Mutational analysis of a minibinder against a P-II nitrogen regulator

The target was a P-II family nitrogen regulator from an Acidobacteriota bacterium. Its site comprised β-strands and adjoining loops, with hydrophobic side chains lying among charged ones.

Target sequence: MRYLLAFIPPNRLDPLVEELADHHVHGLSVSEVRGFGQEHDPAHPEHRDHPGIDLVRKLRVEIVCSDDEVEDILGSFYKAVHTGRAGDGKVFVLHVLDALRLKTGERGRGALGSRLPPM

Starting binder, 63 residues: MRFLTEAEVRRVVEEVASGRVRVTISTDEDGRVDDAHVEFIGARDPDALYDETEDRLRALAAQ

Co-folded model of the target and the binder:
Amino acid sequence: MRYLLAFIPPNRLDPLVEELADHHVHGLSVSEVRGFGQEHDPAHPEHRDHPGIDLVRKLRVEIVCSDDEVEDILGSFYKAVHTGRAGDGKVFVLHVLDALRLKTGERGRGALGSRLPPM
Amino acid sequence: MRFLTEAEVRRVVEEVASGRVRVTISTDEDGRVDDAHVEFIGARDPDALYDETEDRLRALAAQ
Repeated sequence: MRYLLAFIPPNRLDPLVEELADHHVHGLSVSEVRGFGQEHDPAHPEHRDHPGIDLVRKLRVEIVCSDDEVEDILGSFYKAVHTGRAGDGKVFVLHVLDALRLKTGERGRGALGSRLPPM
Repeated sequence: MRFLTEAEVRRVVEEVASGRVRVTISTDEDGRVDDAHVEFIGARDPDALYDETEDRLRALAAQ
């Protein structure tokens, strides 16, 4: 079981939700945050400029899924959000040790519950 | 200006916060902050907290 933690530009949420429609996610949470990145150009490591620190609006998107769903969901993130420019954001993939569905007391994978309807 | 560490960013955010805060930070191989995302949970005026945080981080990076 995996936890996907993403930070994306706000204008990419609707394309992302559209891409996720066919992947039967069990739940998705969205929160507004502010963040900054310290730009790094791996093609020009000698150009490690000091970053400007602007706290820019981002959306935190959180998805819990089974292990076999991760690659399809990451593919949806990439397809919906990727431009190749700074500020595209990131998705982190974390291991979920256990879960409890508060409605039913179900544990582990059983706690994921019903998938969202197709959009 | 210099790159900030995770500890420096967390300290600034925690000092600014008047309530609960959620901070997510990633670092490069040298322990410098790559990305930081901040949410002031339940704040009455979150924009003021973001502005103060931004000002303090800029001042710290200028040292």

All structures and binding outcomes were computational estimates, and none was measured. Each step mutated the best binder so far, called the reference, and was judged against it.

Step 1. In p.Asp28Phe + p.Arg58Tyr, the loop aspartate had no steady target partner, while the helix 2 arginine had contacted target Ile53 and formed a salt bridge with target Asp54. Predicted binding was essentially unchanged, and the starting design remained the reference. Binder Phe28 found no lasting contact, but Tyr58 lay against target Pro51 and Gly52, perhaps offsetting the lost bridge.

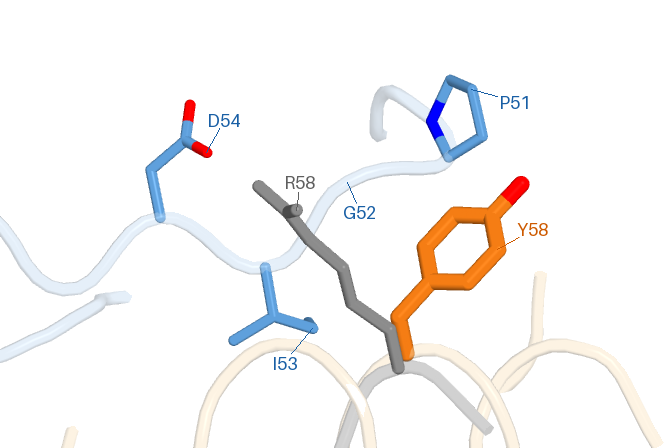
The p.Arg58Tyr mutation with target Pro51, Gly52, Ile53 and Asp54; close-ups show old side chains gray, new ones orange and target residues blue. Each close-up shows one of several predicted models, with close polar atoms joined by dashes; only those that persist from model to model count as bonds in the text.

Step 2. The pair p.Glu39Ile + p.Leu57Glu replaced a strand 2 glutamate bridged to target Arg60 and a helix 2 leucine touching target Phe36 and Ile53. Predicted affinity decreased sharply, and the pair was dropped. No reliable complex emerged. Removing a salt bridge and putting charge into a hydrophobic patch could each have contributed.

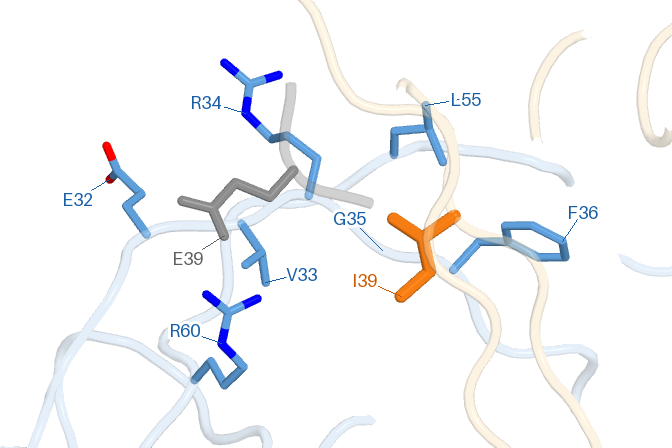
The p.Glu39Ile mutation, laid onto the reference pose, near target Val33, Arg34 and Arg60.

Step 3. Before p.Leu4Ile + p.Asp34Glu, the loop leucine touched target Ile53, and the strand 2 aspartate paired with target Gln38 through its backbone and Lys90 through its charge. The mutations were predicted to be harmless but were not kept. Both replacements preserved these interactions, as suited their similar chemistry, and binder Ile4 added a backbone hydrogen bond to target Gln38.

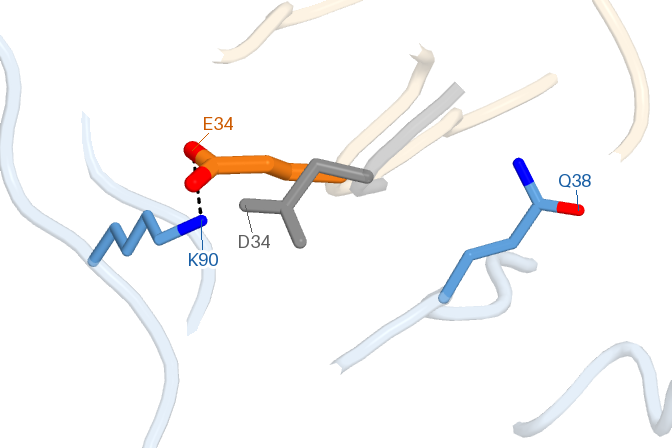
The p.Asp34Glu mutation with target Gln38 and Lys90.

Step 4. The mutations p.Arg22Met + p.Val33Thr altered a strand 1 arginine contacting target Tyr3, Arg60 and Glu62, and a loop valine contacting target Phe36 and Gln38. Predicted affinity stayed about level, so the reference stood. Binder Met22 retained only target Arg60, and Thr33 only target Gln38. Relief of repulsion between the arginines may have balanced the lost hydrogen bond and salt bridge.

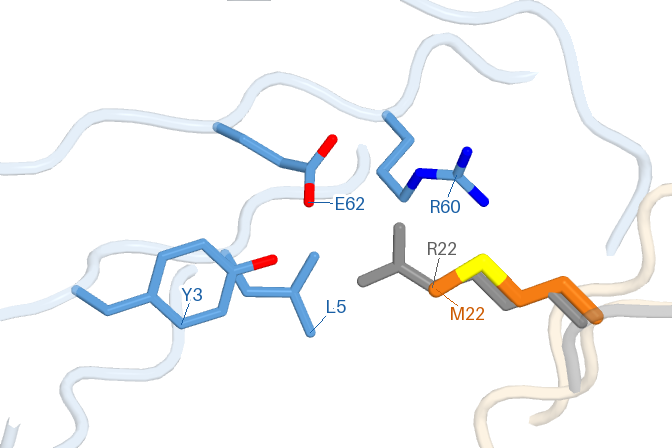
The p.Arg22Met mutation with target Tyr3, Arg60 and Glu62.

Step 5. In p.Phe3Asn + p.Tyr50Ile, the loop phenylalanine had rested on target Gln38, and the helix 2 tyrosine on target Arg34 and Leu55. This pair was predicted to be harmless and was not retained. Binder Asn3 only grazed the target, whereas Ile50 kept the tyrosine's partners, suggesting that neither ring was essential.

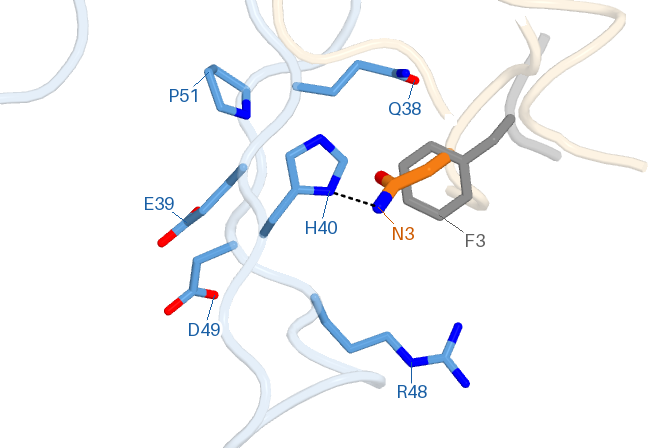
The p.Phe3Asn mutation near target Gln38 and His40.

Step 6. The pair p.His37Tyr + p.Glu54Asn changed a strand 2 histidine lying against target Phe7, Val33, Gly35 and Lys58, and a helix 2 glutamate against target Asp54 and Leu55. Predicted binding was about the same, leaving the reference in place. Binder Tyr37 kept its partners except target Val33, and binder Asn54 removed a like-charge pairing. Hydrogen bonds lost elsewhere may have cancelled any benefit.

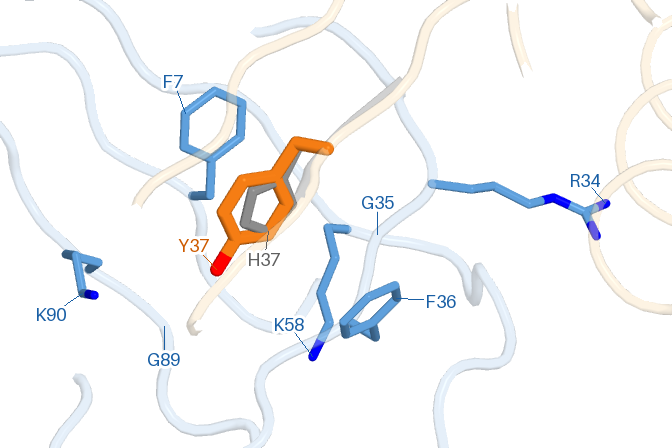
The p.His37Tyr mutation with target Phe7, Gly35 and Lys58.

Step 7. Both residues replaced in p.Leu4Gly + p.Arg58Ala had touched target Ile53, and the arginine had also bridged to target Asp54. The mutations were expected to reduce affinity and were discarded. Binder Gly4 made no persistent contact, and Ala58 scarcely reached target Ile53. Both were probably too small to cover that hydrophobic side chain.

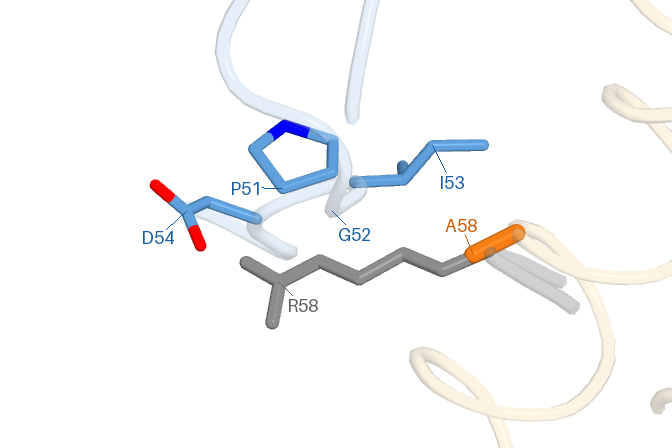
The p.Arg58Ala mutation with target Ile53 and Asp54.

Step 8. With p.Phe3Glu + p.Asp35Trp, the binder exchanged the ring beside target Gln38 and a strand 2 aspartate bridged to target Lys90. Predicted binding was greatly reduced, and the reference stood. The variant could not be placed confidently. Since position 3 had tolerated asparagine, suspicion fell on the bulky, uncharged tryptophan, although the new glutamate could also have mattered.

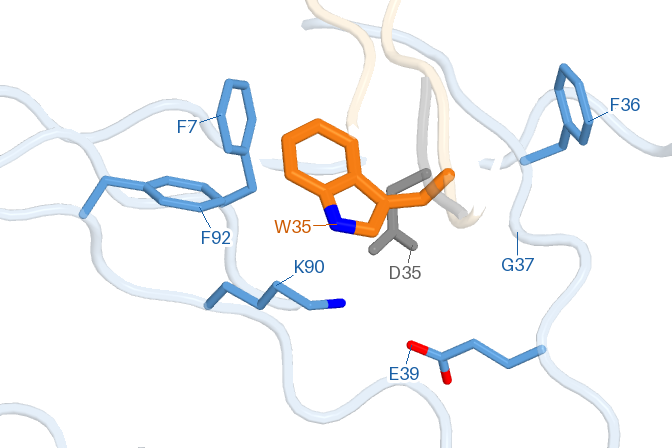
The p.Asp35Trp mutation near target Phe36, Lys90 and Phe92.

Step 9. In p.Ala36Tyr + p.Arg58Met, the strand 2 alanine had met target Phe36 through backbone pairing and packing, while the arginine had held target Ile53 and Asp54. The pair was predicted to be very harmful and was rejected. No dependable binding geometry resulted. The tyrosine may have crowded the strand pairing, but its effect was not isolated.

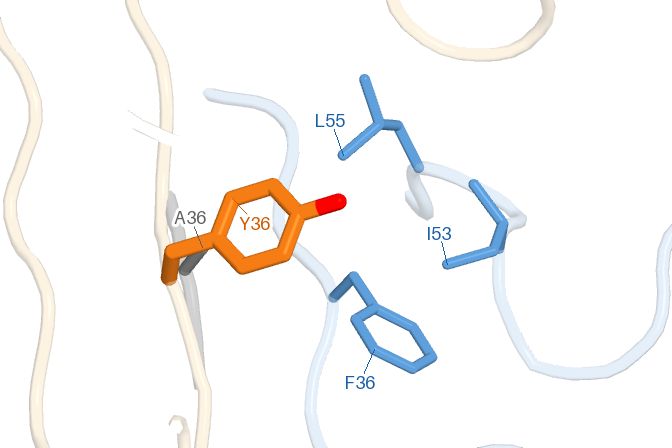
The p.Ala36Tyr mutation with target Phe36, Ile53 and Leu55.

Step 10. The mutations p.Asp34Ser + p.Tyr50Gly replaced the aspartate engaging target Gln38 and Lys90 and the tyrosine covering target Arg34 and Leu55. Predicted affinity decreased steeply, so neither was kept. The binder's placement became uncertain. Earlier, Glu34 had preserved the binder's charge and Ile50 its packing, so losing either property was a plausible cause; glycine also tends to destabilize helices.

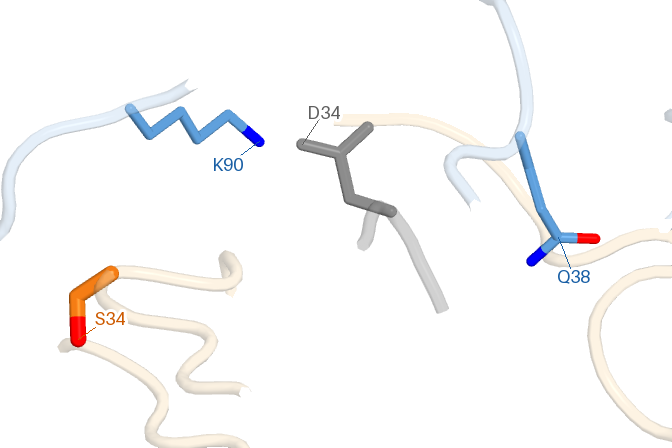
The p.Asp34Ser mutation, laid onto the reference pose, with target Gln38 and Lys90.

Step 11. The pair p.His37Ile + p.Tyr50Leu substituted aliphatic side chains for the histidine by target Phe7 and Lys58 and the tyrosine by target Arg34 and Leu55. It was expected to reduce affinity greatly and was set aside. No trustworthy pose was found. Because position 50 had accepted isoleucine, losing the flat ring at 37 seemed the likelier cause.

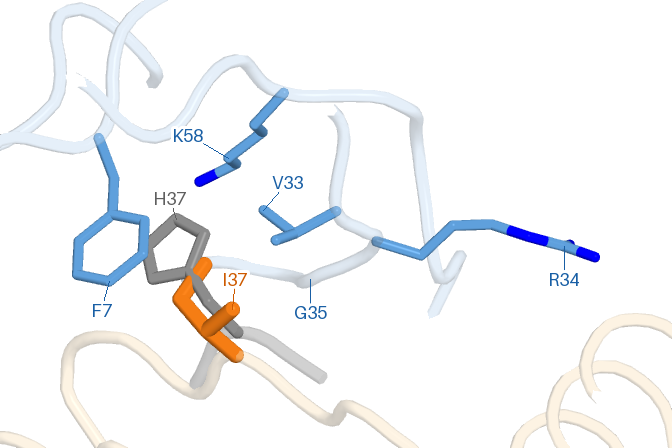
The p.His37Ile mutation with target Phe7, Val33 and Lys58.

Step 12. Before p.Leu4Ser + p.Glu39Arg, the leucine touched target Ile53 and the glutamate paired with target Arg60. Predicted binding was reduced, and the reference remained. Both interactions disappeared: binder Ser4 merely brushed target Gln38, and Arg39 skimmed target Ser31 to Val33. As in step 2, the result was consistent with a preference for an acid opposite target Arg60.

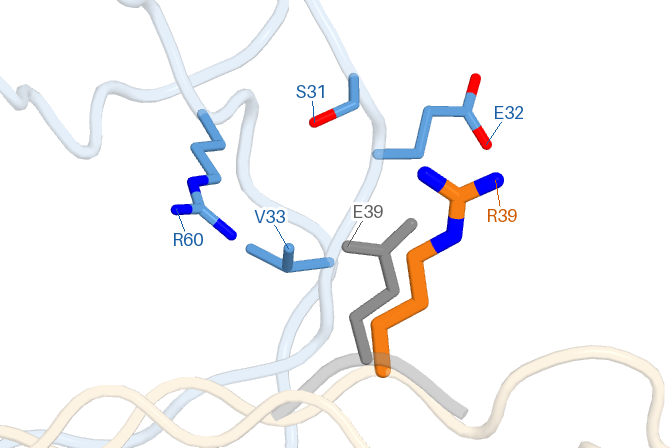
The p.Glu39Arg mutation with target Ser31, Glu32, Val33 and Arg60.

Step 13. In p.Thr24Tyr + p.His37Ala, both the strand 1 threonine and the histidine had touched target Phe7. Predicted affinity decreased, and the pair was dropped. Binder Tyr24 reached target Leu5, Phe7 and Arg60, but Ala37 kept only Phe7, and binder Ser26 left target Phe92. The added ring apparently could not make up for these losses.

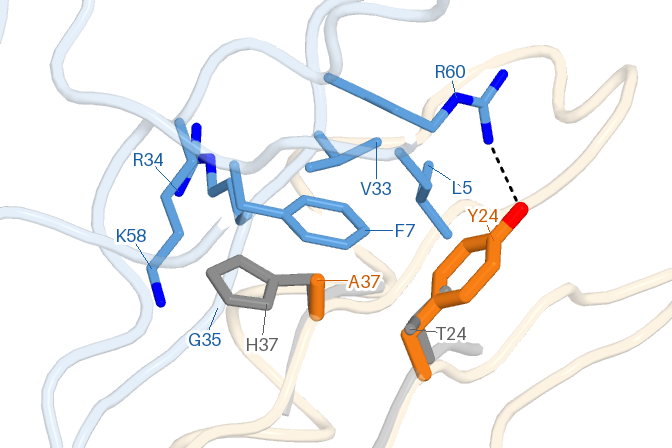
The p.Thr24Tyr + p.His37Ala mutations with target Leu5, Phe7, Lys58 and Arg60.

Step 14. The mutations p.Phe3Trp + p.His37Trp enlarged the ring on target Gln38 and the ring on target Phe7, Val33, Gly35 and Lys58. Predicted binding was improved, and this variant became the reference. Binder Trp3 extended to target Glu39 and His40, while Trp37 added target Lys90 and Phe92. The broad indoles probably buried more surface, though neither could be credited alone.

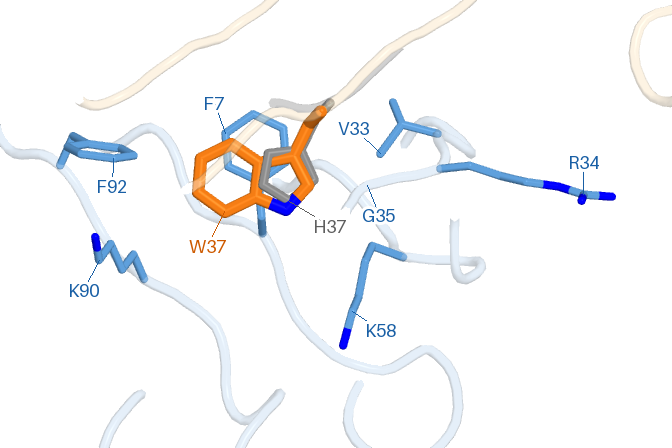
The p.His37Trp mutation with target Phe7, Lys58, Lys90 and Phe92.

Step 15. In p.Arg2Ser + p.Ser26Arg, the loop arginine had grazed target Gln38, while the strand 1 serine had touched target Phe92 and hydrogen-bonded to target Lys90. The pair was predicted to be harmful and was discarded. Binder Ser2 had no stable partner, Arg26 kept only target Phe92, and binder Asp34 and Trp37 lost target Lys90. The new positive charge may have repelled that lysine.

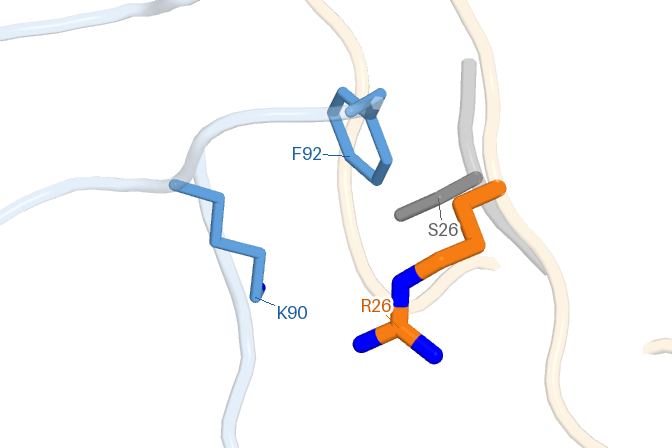
The p.Ser26Arg mutation with target Lys90 and Phe92.

Step 16. The pair p.Ala36Phe + p.Tyr50Ile changed the alanine against target Phe36 and the tyrosine against target Arg34 and Leu55. Predicted affinity decreased, so the reference stood. Both positions kept their partners and the new phenylalanine reached target Leu55, but contacts with target Gln38, His40 and Phe92 were lost elsewhere. Given the tolerance of binder Ile50 in step 5, the rigid ring may have shifted the binder.

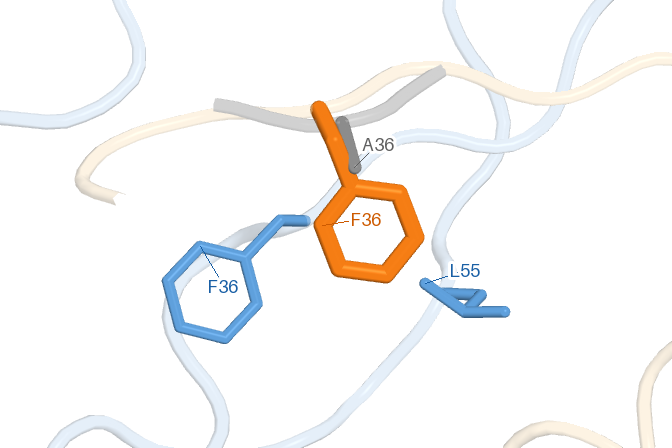
The p.Ala36Phe mutation with target Phe36 and Leu55.

Step 17. The mutations p.Ala36Leu + p.Glu54Gln replaced the alanine on target Phe36 and the glutamate beside target Asp54 and Leu55. They were expected to enhance affinity greatly, and both entered the reference. Binder Leu36 preserved backbone pairing and packing with target Phe36; Gln54 kept the hydrogen bond to the target Leu55 backbone and gained target Ile53. Leucine plausibly filled space better than a ring, while the amide relieved repulsion from target Asp54. Neutralization had brought no net gain in step 6, so charge was probably only part of the explanation.

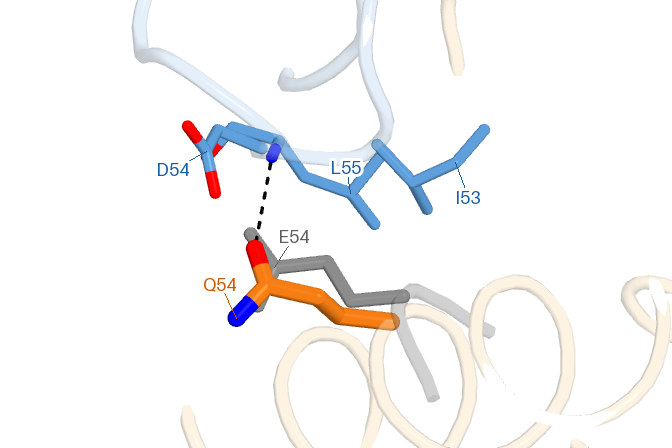
The p.Glu54Gln mutation with target Ile53, Asp54 and Leu55.

Step 18. Before p.Arg22Lys + p.Asp35Leu, the arginine engaged target Tyr3, Arg60 and Glu62, and the aspartate bridged to target Lys90. Predicted binding was greatly reduced, and the pair was rejected. Binder Lys22 kept the bridge to target Glu62 but lost target Tyr3, while binder Leu35 made only glancing contacts. Since position 22 had tolerated methionine, losing the aspartate was the likelier cause, echoing step 8.

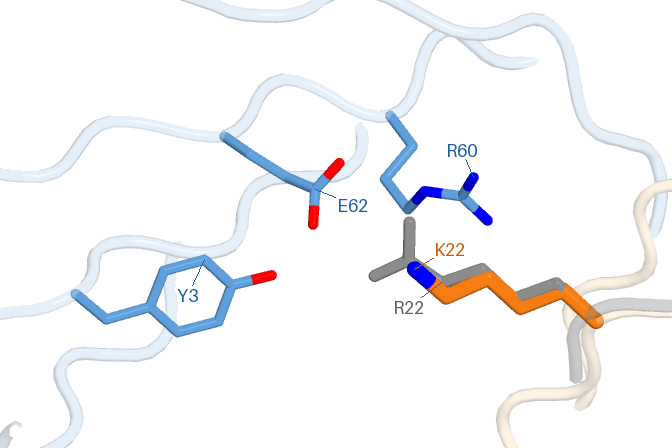
The p.Arg22Lys mutation with target Tyr3, Arg60 and Glu62.

The best design carried p.Phe3Trp + p.Ala36Leu + p.His37Trp + p.Glu54Gln. Its interface was modelled confidently, and its predicted binding was much improved over the start.

Final sequence: MRWLTEAEVRRVVEEVASGRVRVTISTDEDGRVDDLWVEFIGARDPDALYDETQDRLRALAAQ

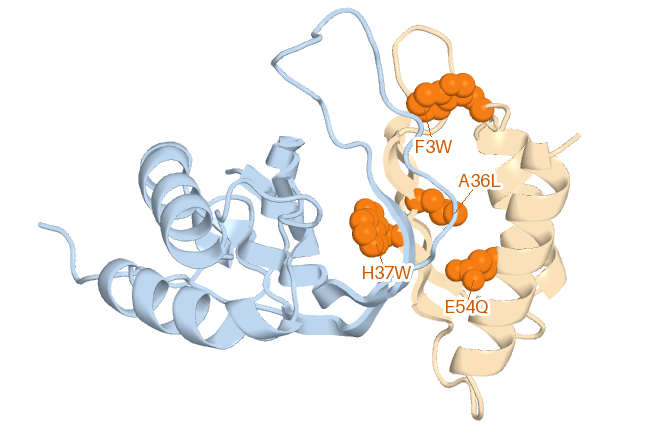
The final complex, with the target pale blue, the binder pale orange and side chains differing from the start as orange spheres.

Overall, the predictions favored a binder strand whose residues 34, 36 and 38 paired with the backbone of target Gln38, Phe36 and Arg34. Along it, they favored leucine at 36, a broad aromatic at 37 over target Phe7, and acids at 35 and 39 facing target Lys90 and Arg60. An acid also suited position 34, which bridged to target Arg48 in the final model. Nearby, neutral Gln54 and long Arg58 on the binder covered the target loop from Ile53 to Leu55, binder Tyr50 lay on target Arg34, and binder Trp3 settled against target Asp49, His50 and Pro51.

Because mutations came in pairs, individual preferences remained inferences. Within that limit, the predictions argued against removing the binder's strand 2 acids, placing an aromatic at 36, losing the ring at 37, adding positive charge at 26 or negative charge at 57, and cutting positions 4, 50 and 58 down to very small residues.